# Reshaping a nanobody against a DnaA C-terminal domain protein

The target is a Marivita protein containing the C-terminal domain of the chromosomal replication initiator DnaA: MDQERQILEYTAEYYRITVNDLVSSTRRRHIARPRQCAYLLCHELLRRGWSDIARTFGGRHHVTIMDGVQAVADRNDRREQAFLAAARAHFKRQMGF

The starting binder is a 122-residue nanobody: QVQLAESGGGLVQAGGSLRLSCAASGRTDSLVLMGWFRQAPGKERDFVAGIEWISGVTYYADSVKGRFTITRDNYKNTLYLQMDSLKPEDTAVYYCKGVYQDPVTREFVNVWGQGTLVTVSS

The nanobody meets helical residues of the target, including Q3, E4, E44, L46, R88, K92 and M95, along with loop residues R47, R48 and F97. The site mixes charged and hydrophobic side chains, and all three CDRs and part of the framework touch it.

Every structure and binding outcome here is a computed prediction, with nothing measured in an assay. Each candidate is built from the best design so far and compared with it. Numbering runs sequentially along each chain, without an antibody numbering scheme.

## V99I and R106F

In the binder's CDR3, V99 rests against target M95 and F97. R106 forms a salt bridge with target E4, hydrogen bonds to Q3 through its backbone and lies near R48. Do V99I and R106F improve the fit?

No, predicted binding worsens sharply, and no reliable bound structure emerges. Phenylalanine cannot form the salt bridge and isoleucine may crowd its neighbors, so either could be responsible.

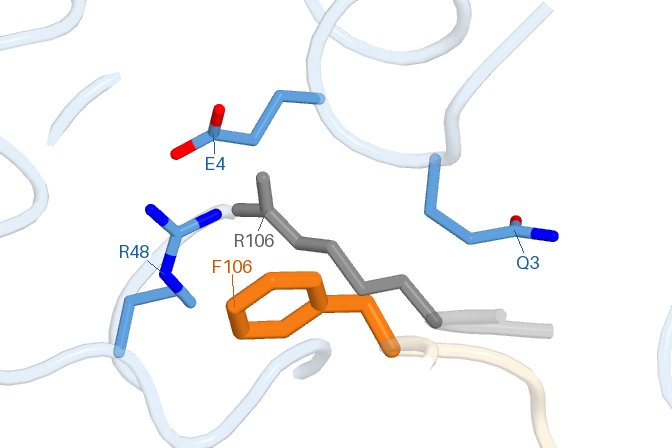
R106F near target Q3, E4 and R48, with the old side chain gray, the new one orange and target residues blue. The close-ups each come from a single predicted structure, whose polar contacts are dashed; the text counts only contacts that most of the models share.

## M34L and I54L

Binder M34, in CDR1, only grazes target F97, while I54, in CDR2, leans on target R47. Would one expect M34L with I54L to bind less well?

No, better binding is expected. L34 remains peripheral, but L54 now reaches target H43 and E44 as well as R47. Leucine branches farther from the backbone, which may suit this surface, though neither replacement is tested alone. Both carry forward into the new best design so far.

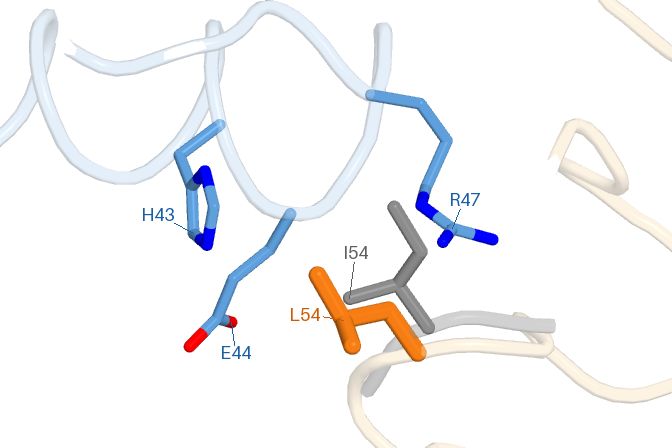
I54L with target H43, E44 and R47.

## S55Q and Y59E

In CDR2, binder S55 touches target E44, and Y59 lies against target K92. How do S55Q and Y59E rate?

Very harmful, by prediction. Q55 still touches E44, and E59 makes a salt bridge with K92. However, binder E52 also turns to K92, abandoning target L45 and its salt bridge with R88. The new charge pairs apparently cannot make up for that shift and the missing aromatic ring.

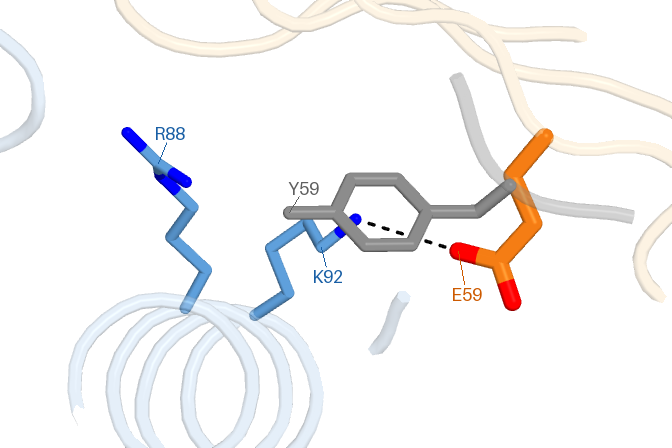
Y59E with target R88 and K92.

## L54K and R106K

Binder L54 covers target H43, E44 and R47. R106 now pairs with target E4 and D52 while lying against R48. Do L54K and R106K strengthen the hold?

No, modelled binding gets much weaker, with no dependable placement. K54 would bring positive charge near R47, and K106 keeps its charge but lacks arginine's broad, forked tip, which may be needed to span two acids.

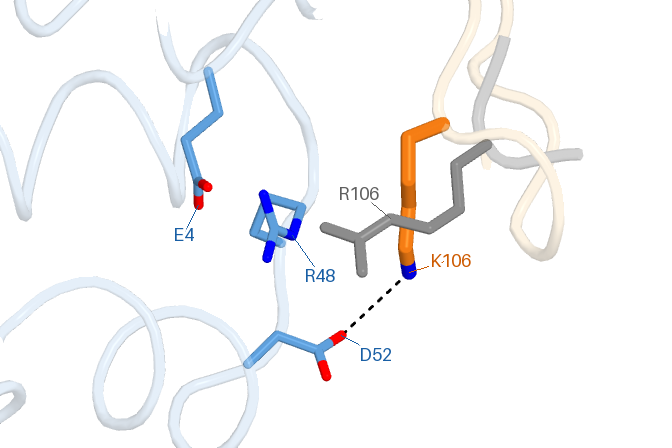
R106K with target E4, R48 and D52.

## S55Q and F108N

Binder S55 sits beside target E44, and the CDR3 ring of F108 nestles against target Q3, L46 and M95. Do S55Q and F108N make the surfaces more complementary?

No, predicted binding is far worse. Q55 gains a hydrogen bond to E44, but N108 keeps only Q3, and binder E52 again leaves target L45 and engages K92. Losing hydrophobic cover over L46 and M95 is a plausible cause, although S55Q also appeared in an earlier setback.

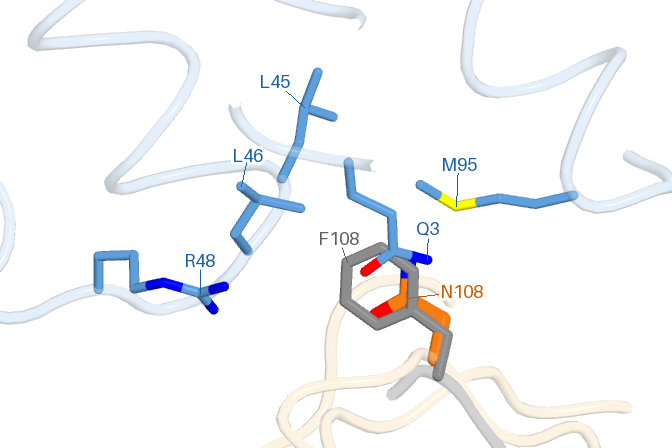
F108N with target Q3, L45, L46, R48 and M95.

## L33F and Y59V

Binder L33, in CDR1, fits among target K92, M95 and F97, and Y59 also contacts K92. Should L33F with Y59V be expected to bind less well?

Yes, much weaker binding is expected, and the complex cannot be modelled with confidence. Phenylalanine may overfill position 33, while valine may be too short to replace tyrosine along the lysine's carbon chain.

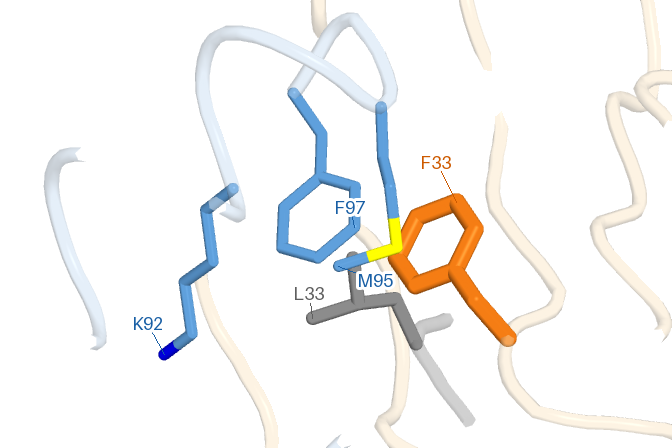
L33F with target K92, M95 and F97.

## V99W and E107Y

In CDR3, binder V99 contacts target M95 and F97, and E107 hydrogen bonds to target Q3. What is the verdict on V99W and E107Y?

Strongly harmful, according to the prediction, which finds no convincing arrangement. Both candidates that enlarge V99 have now done poorly, suggesting tight space, but disturbing the bond to Q3 could matter too.

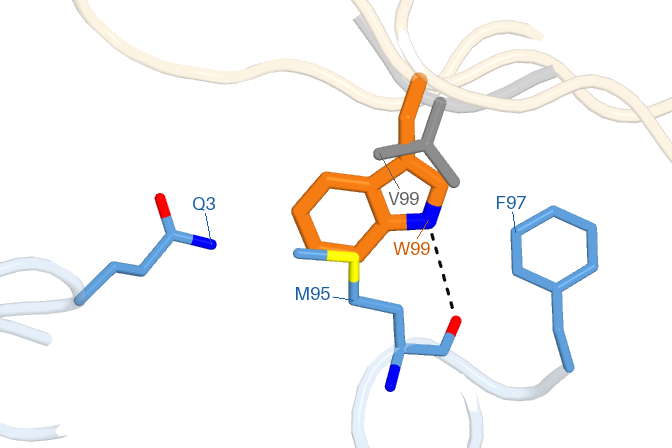
V99W with target Q3, M95 and F97.

## D29W and F108V

Binder D29, in CDR1, hydrogen bonds to target R47 through its backbone, while F108 touches target Q3, L46 and M95. Do D29W and F108V tighten the grip?

No, computed binding weakens greatly. W29 preserves the backbone bond, but V108 reaches only Q3. Valine is hydrophobic yet apparently too short to meet L46 and M95.

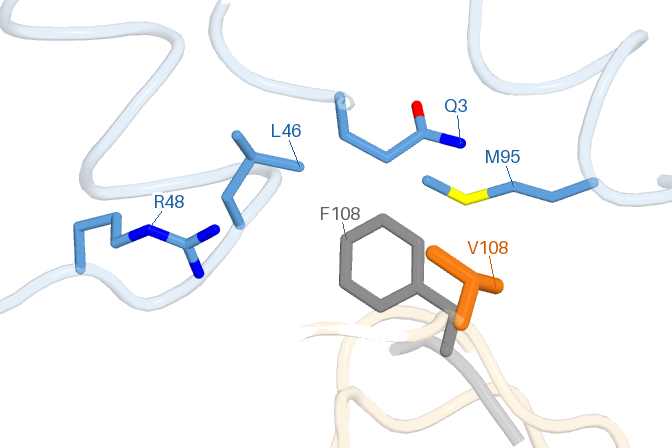
F108V with target Q3, L46, R48 and M95.

## Y59W and K97Y

Binder Y59 rests on target K92. Binder K97, in CDR3, lies along target F97 and hydrogen bonds to the backbone of M95. Do Y59W and K97Y improve the fit?

No, predicted binding falls steeply, leaving no trustworthy pose. Lysine offers a slender chain for packing and an amine for the backbone bond, a combination tyrosine may not reproduce. The larger ring at 59 is another suspect.

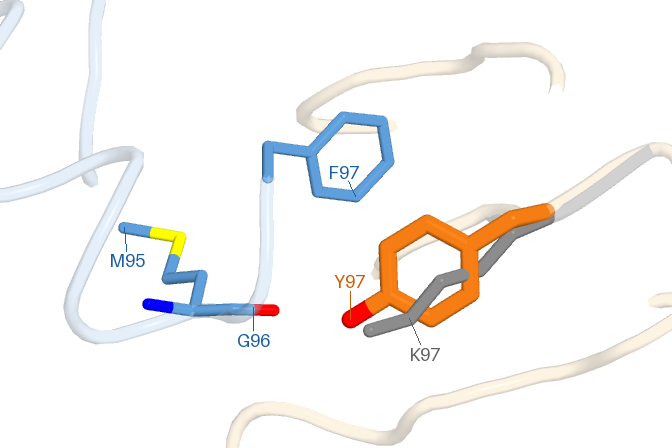
K97Y with target M95, G96 and F97, the variant overlaid on the earlier design's pose.

## D29Y and F108V

Binder D29 contributes its backbone bond to target R47, and F108 its packing against target Q3, L46 and M95. Would one anticipate weaker binding from D29Y with F108V?

Yes, far weaker binding is predicted. Y29 retains the bond, while V108 again loses L46 and M95. That repeated loss points toward position 108, though both F108V candidates also remove an acid near the positive R47.

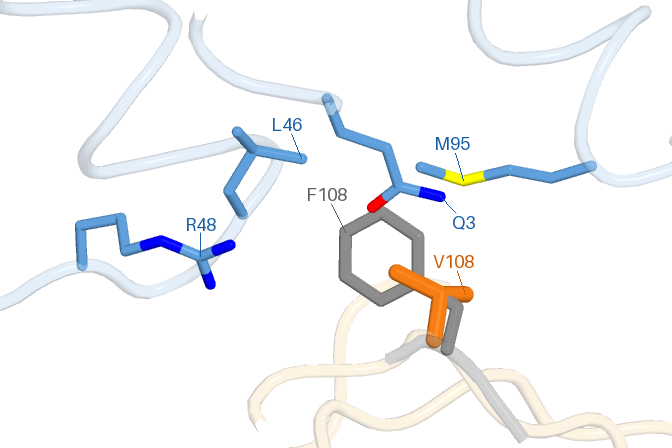
F108V beside target Q3, L46, R48 and M95.

## V32E and F108W

Binder V32, in CDR1, shares target M95 with F108, which also meets target Q3 and L46. How do V32E and F108W rate?

Very harmful, in the model, with no credible complex to inspect. Glutamate puts a charge against a hydrophobic methionine, and tryptophan may be too broad for the space phenylalanine fills.

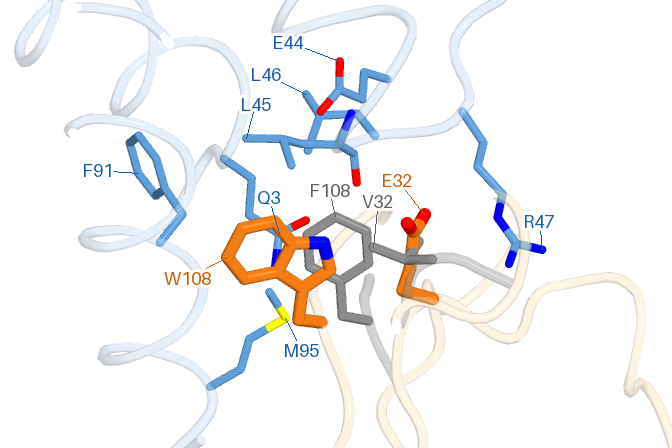
F108W and V32E with target Q3, E44, L45, L46, R47, F91 and M95.

## L33F and L54M

Binder L33 contacts target K92, M95 and F97, while L54 contacts target H43, E44 and R47. Do L33F and L54M strengthen the hold?

No, predicted binding is much weaker and the placement is uncertain. Both replacements remain hydrophobic, so shape is the likelier problem. This second setback with L33F fits crowding at 33, without clearing methionine at 54.

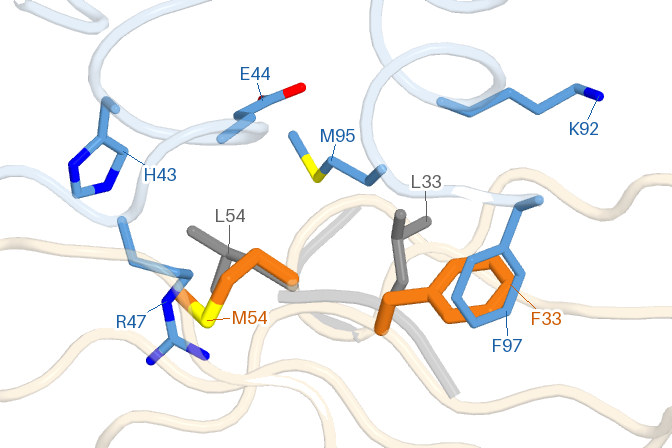
L33F and L54M with target H43, E44, R47, K92, M95 and F97, the variant overlaid on the earlier design's pose.

## L33I and E52W

Binder L33 sits among target K92, M95 and F97. Binder E52, in CDR2, touches target L45 and R88, forming a salt bridge with the latter. Do L33I and E52W improve complementarity?

Yes, predicted binding improves. I33 keeps the same partners. W52 gives up the salt bridge but spreads across target L45, R88, F91, K92 and M95, and hydrogen bonds to the backbone of R88. The binder's framework F47 also gains contact with K92.

Tryptophan plausibly suits this hollow of hydrophobic residues and long carbon chains better than an acid does, though its effect is not separated from that of L33I. Both carry forward into the new best design so far.

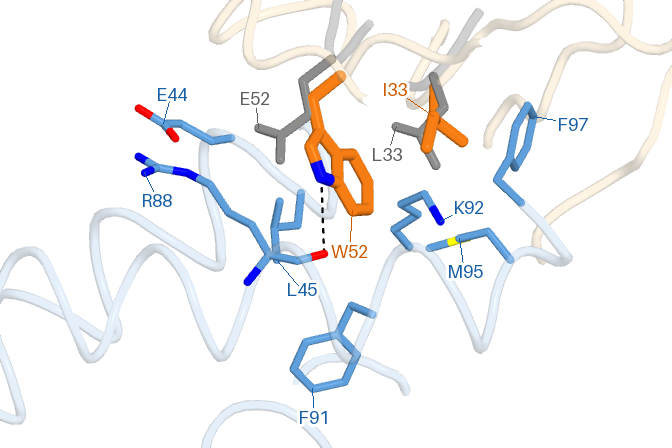
E52W and L33I with target E44, L45, R88, F91, K92, M95 and F97.

## V32I and Q101R

Binder V32 touches target M95, and Q101, in CDR3, hydrogen bonds to target R48. Should V32I with Q101R be expected to bind less well?

No, comparable binding is expected. I32 adds contact with target L45, while R101 loses the hydrogen bond and puts like charges together. The effects may cancel, or both may be small. Neither replacement is kept.

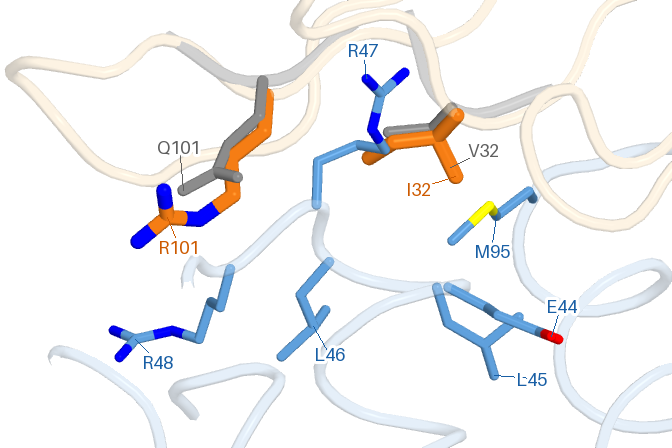
Q101R and V32I with target E44, L45, L46, R47, R48 and M95.

## V32I and Y100A

Binder V32 rests on target M95, whereas Y100, in CDR3, has no consistent contact with the target. What is the verdict on V32I and Y100A?

Most likely neutral, by prediction. I32 now reaches target L46 and R47 as well as M95, and A100 stays out of contact. The added packing brings no evident gain, and the best design so far stands.

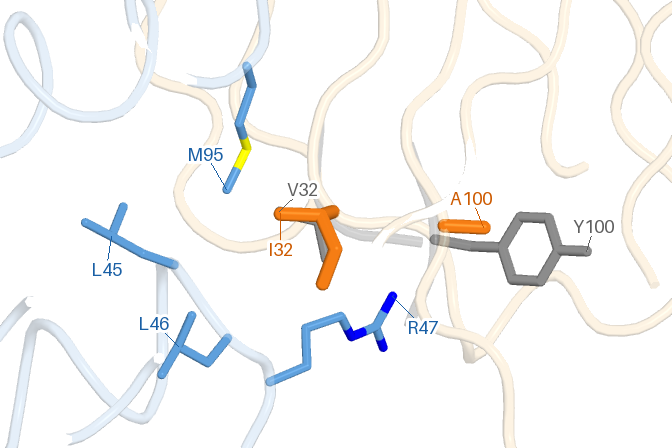
V32I and Y100A with target L45, L46, R47 and M95.

## K97W and F108H

Binder K97 bonds to the backbone of target M95 and lies on target F97. Binder F108 covers target Q3, L46 and M95. Do K97W and F108H tighten the grip?

No, modelled binding gets far weaker. W97 still touches F97 but loses the backbone bond. H108 keeps M95 and bonds to the backbone of target L45, yet lets go of Q3 and L46. Binder I33, F37 and F47 also lose contacts, suggesting a wider disturbance that new contacts elsewhere do not offset.

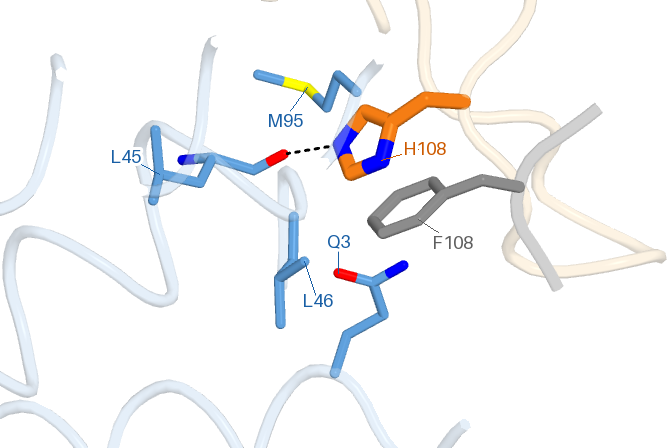
F108H with target Q3, L45, L46 and M95.

## S30D and K97I

Binder S30, in CDR1, only brushes target R47, while K97 engages target F97 and the backbone of M95. Do S30D and K97I improve the fit?

No, predicted binding worsens greatly. D30 remains marginal, and I97 packs against F97 but cannot supply the hydrogen bond. Binder W52 also loses its bond to target R88, and R106 its salt bridge with target D52. The lysine may help hold the whole interface in register.

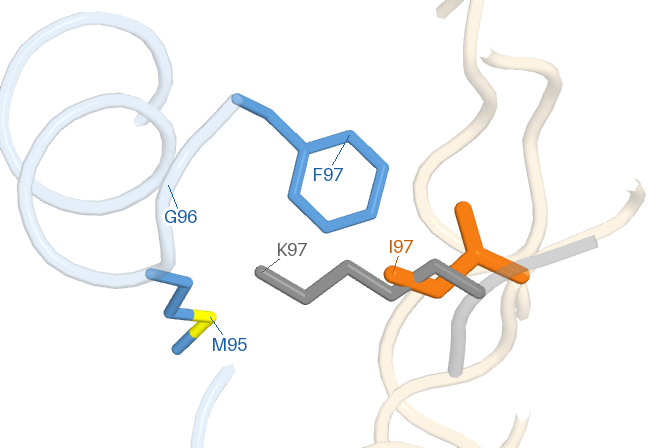
K97I with target M95, G96 and F97.

## K97W and F108M

Binder K97 and F108 both meet target M95, with K97 also touching target F97, and F108 touching Q3 and L46. Would one anticipate weaker binding from K97W with F108M?

Yes, much weaker binding is predicted, with no reliable pose. Tryptophan lacks lysine's amine, and flexible methionine may be a poor substitute for a flat ring, but their effects cannot be separated.

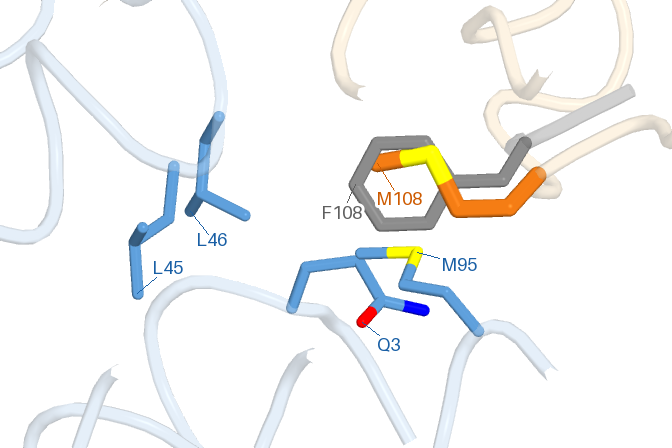
F108M with target Q3, L45, L46 and M95, the variant overlaid on the earlier design's pose.

## The resulting design

The best design overall carries L33I, M34L, E52W and I54L: QVQLAESGGGLVQAGGSLRLSCAASGRTDSLVILGWFRQAPGKERDFVAGIWWLSGVTYYADSVKGRFTITRDNYKNTLYLQMDSLKPEDTAVYYCKGVYQDPVTREFVNVWGQGTLVTVSS

It is predicted to bind far better than the starting nanobody, with a confidently modelled interface.

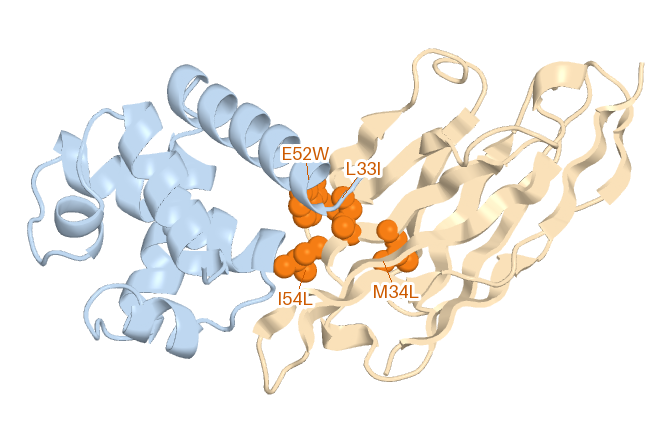
The whole final complex, with the target pale blue, the binder pale orange and side chains that differ from the start as orange spheres.

## What this target wants from a binder

The predictions favor closely fitted hydrophobic packing around target M95 and F97. On the binder, that means valine or isoleucine at 32, an aliphatic residue such as isoleucine at 33, a small valine at 99 and phenylalanine at 108, supported by framework F37 and F47. In CDR2, they favor tryptophan at 52 against target L45, R88, F91, K92 and M95, leucine at 54 against H43, E44 and R47, and tyrosine at 59 along K92.

The favored polar anchors are binder K97, bonded to the backbone of target M95, and binder R106, paired with target E4 and D52. The binder's backbone at 29 and 31 holds target R47, while positions 100 and 101 appear more forgiving.

The predictions argue against extra bulk at 33 or 99, charge at 32 or 54, glutamine at 55, and the replacements tried for Y59, K97, R106 and F108. Because replacements came in pairs, these warnings are inferences, best supported where several candidates agree, as at 97 and 108. Above all, the modelled results discourage giving up well-fitted packing for a new hydrogen bond or salt bridge.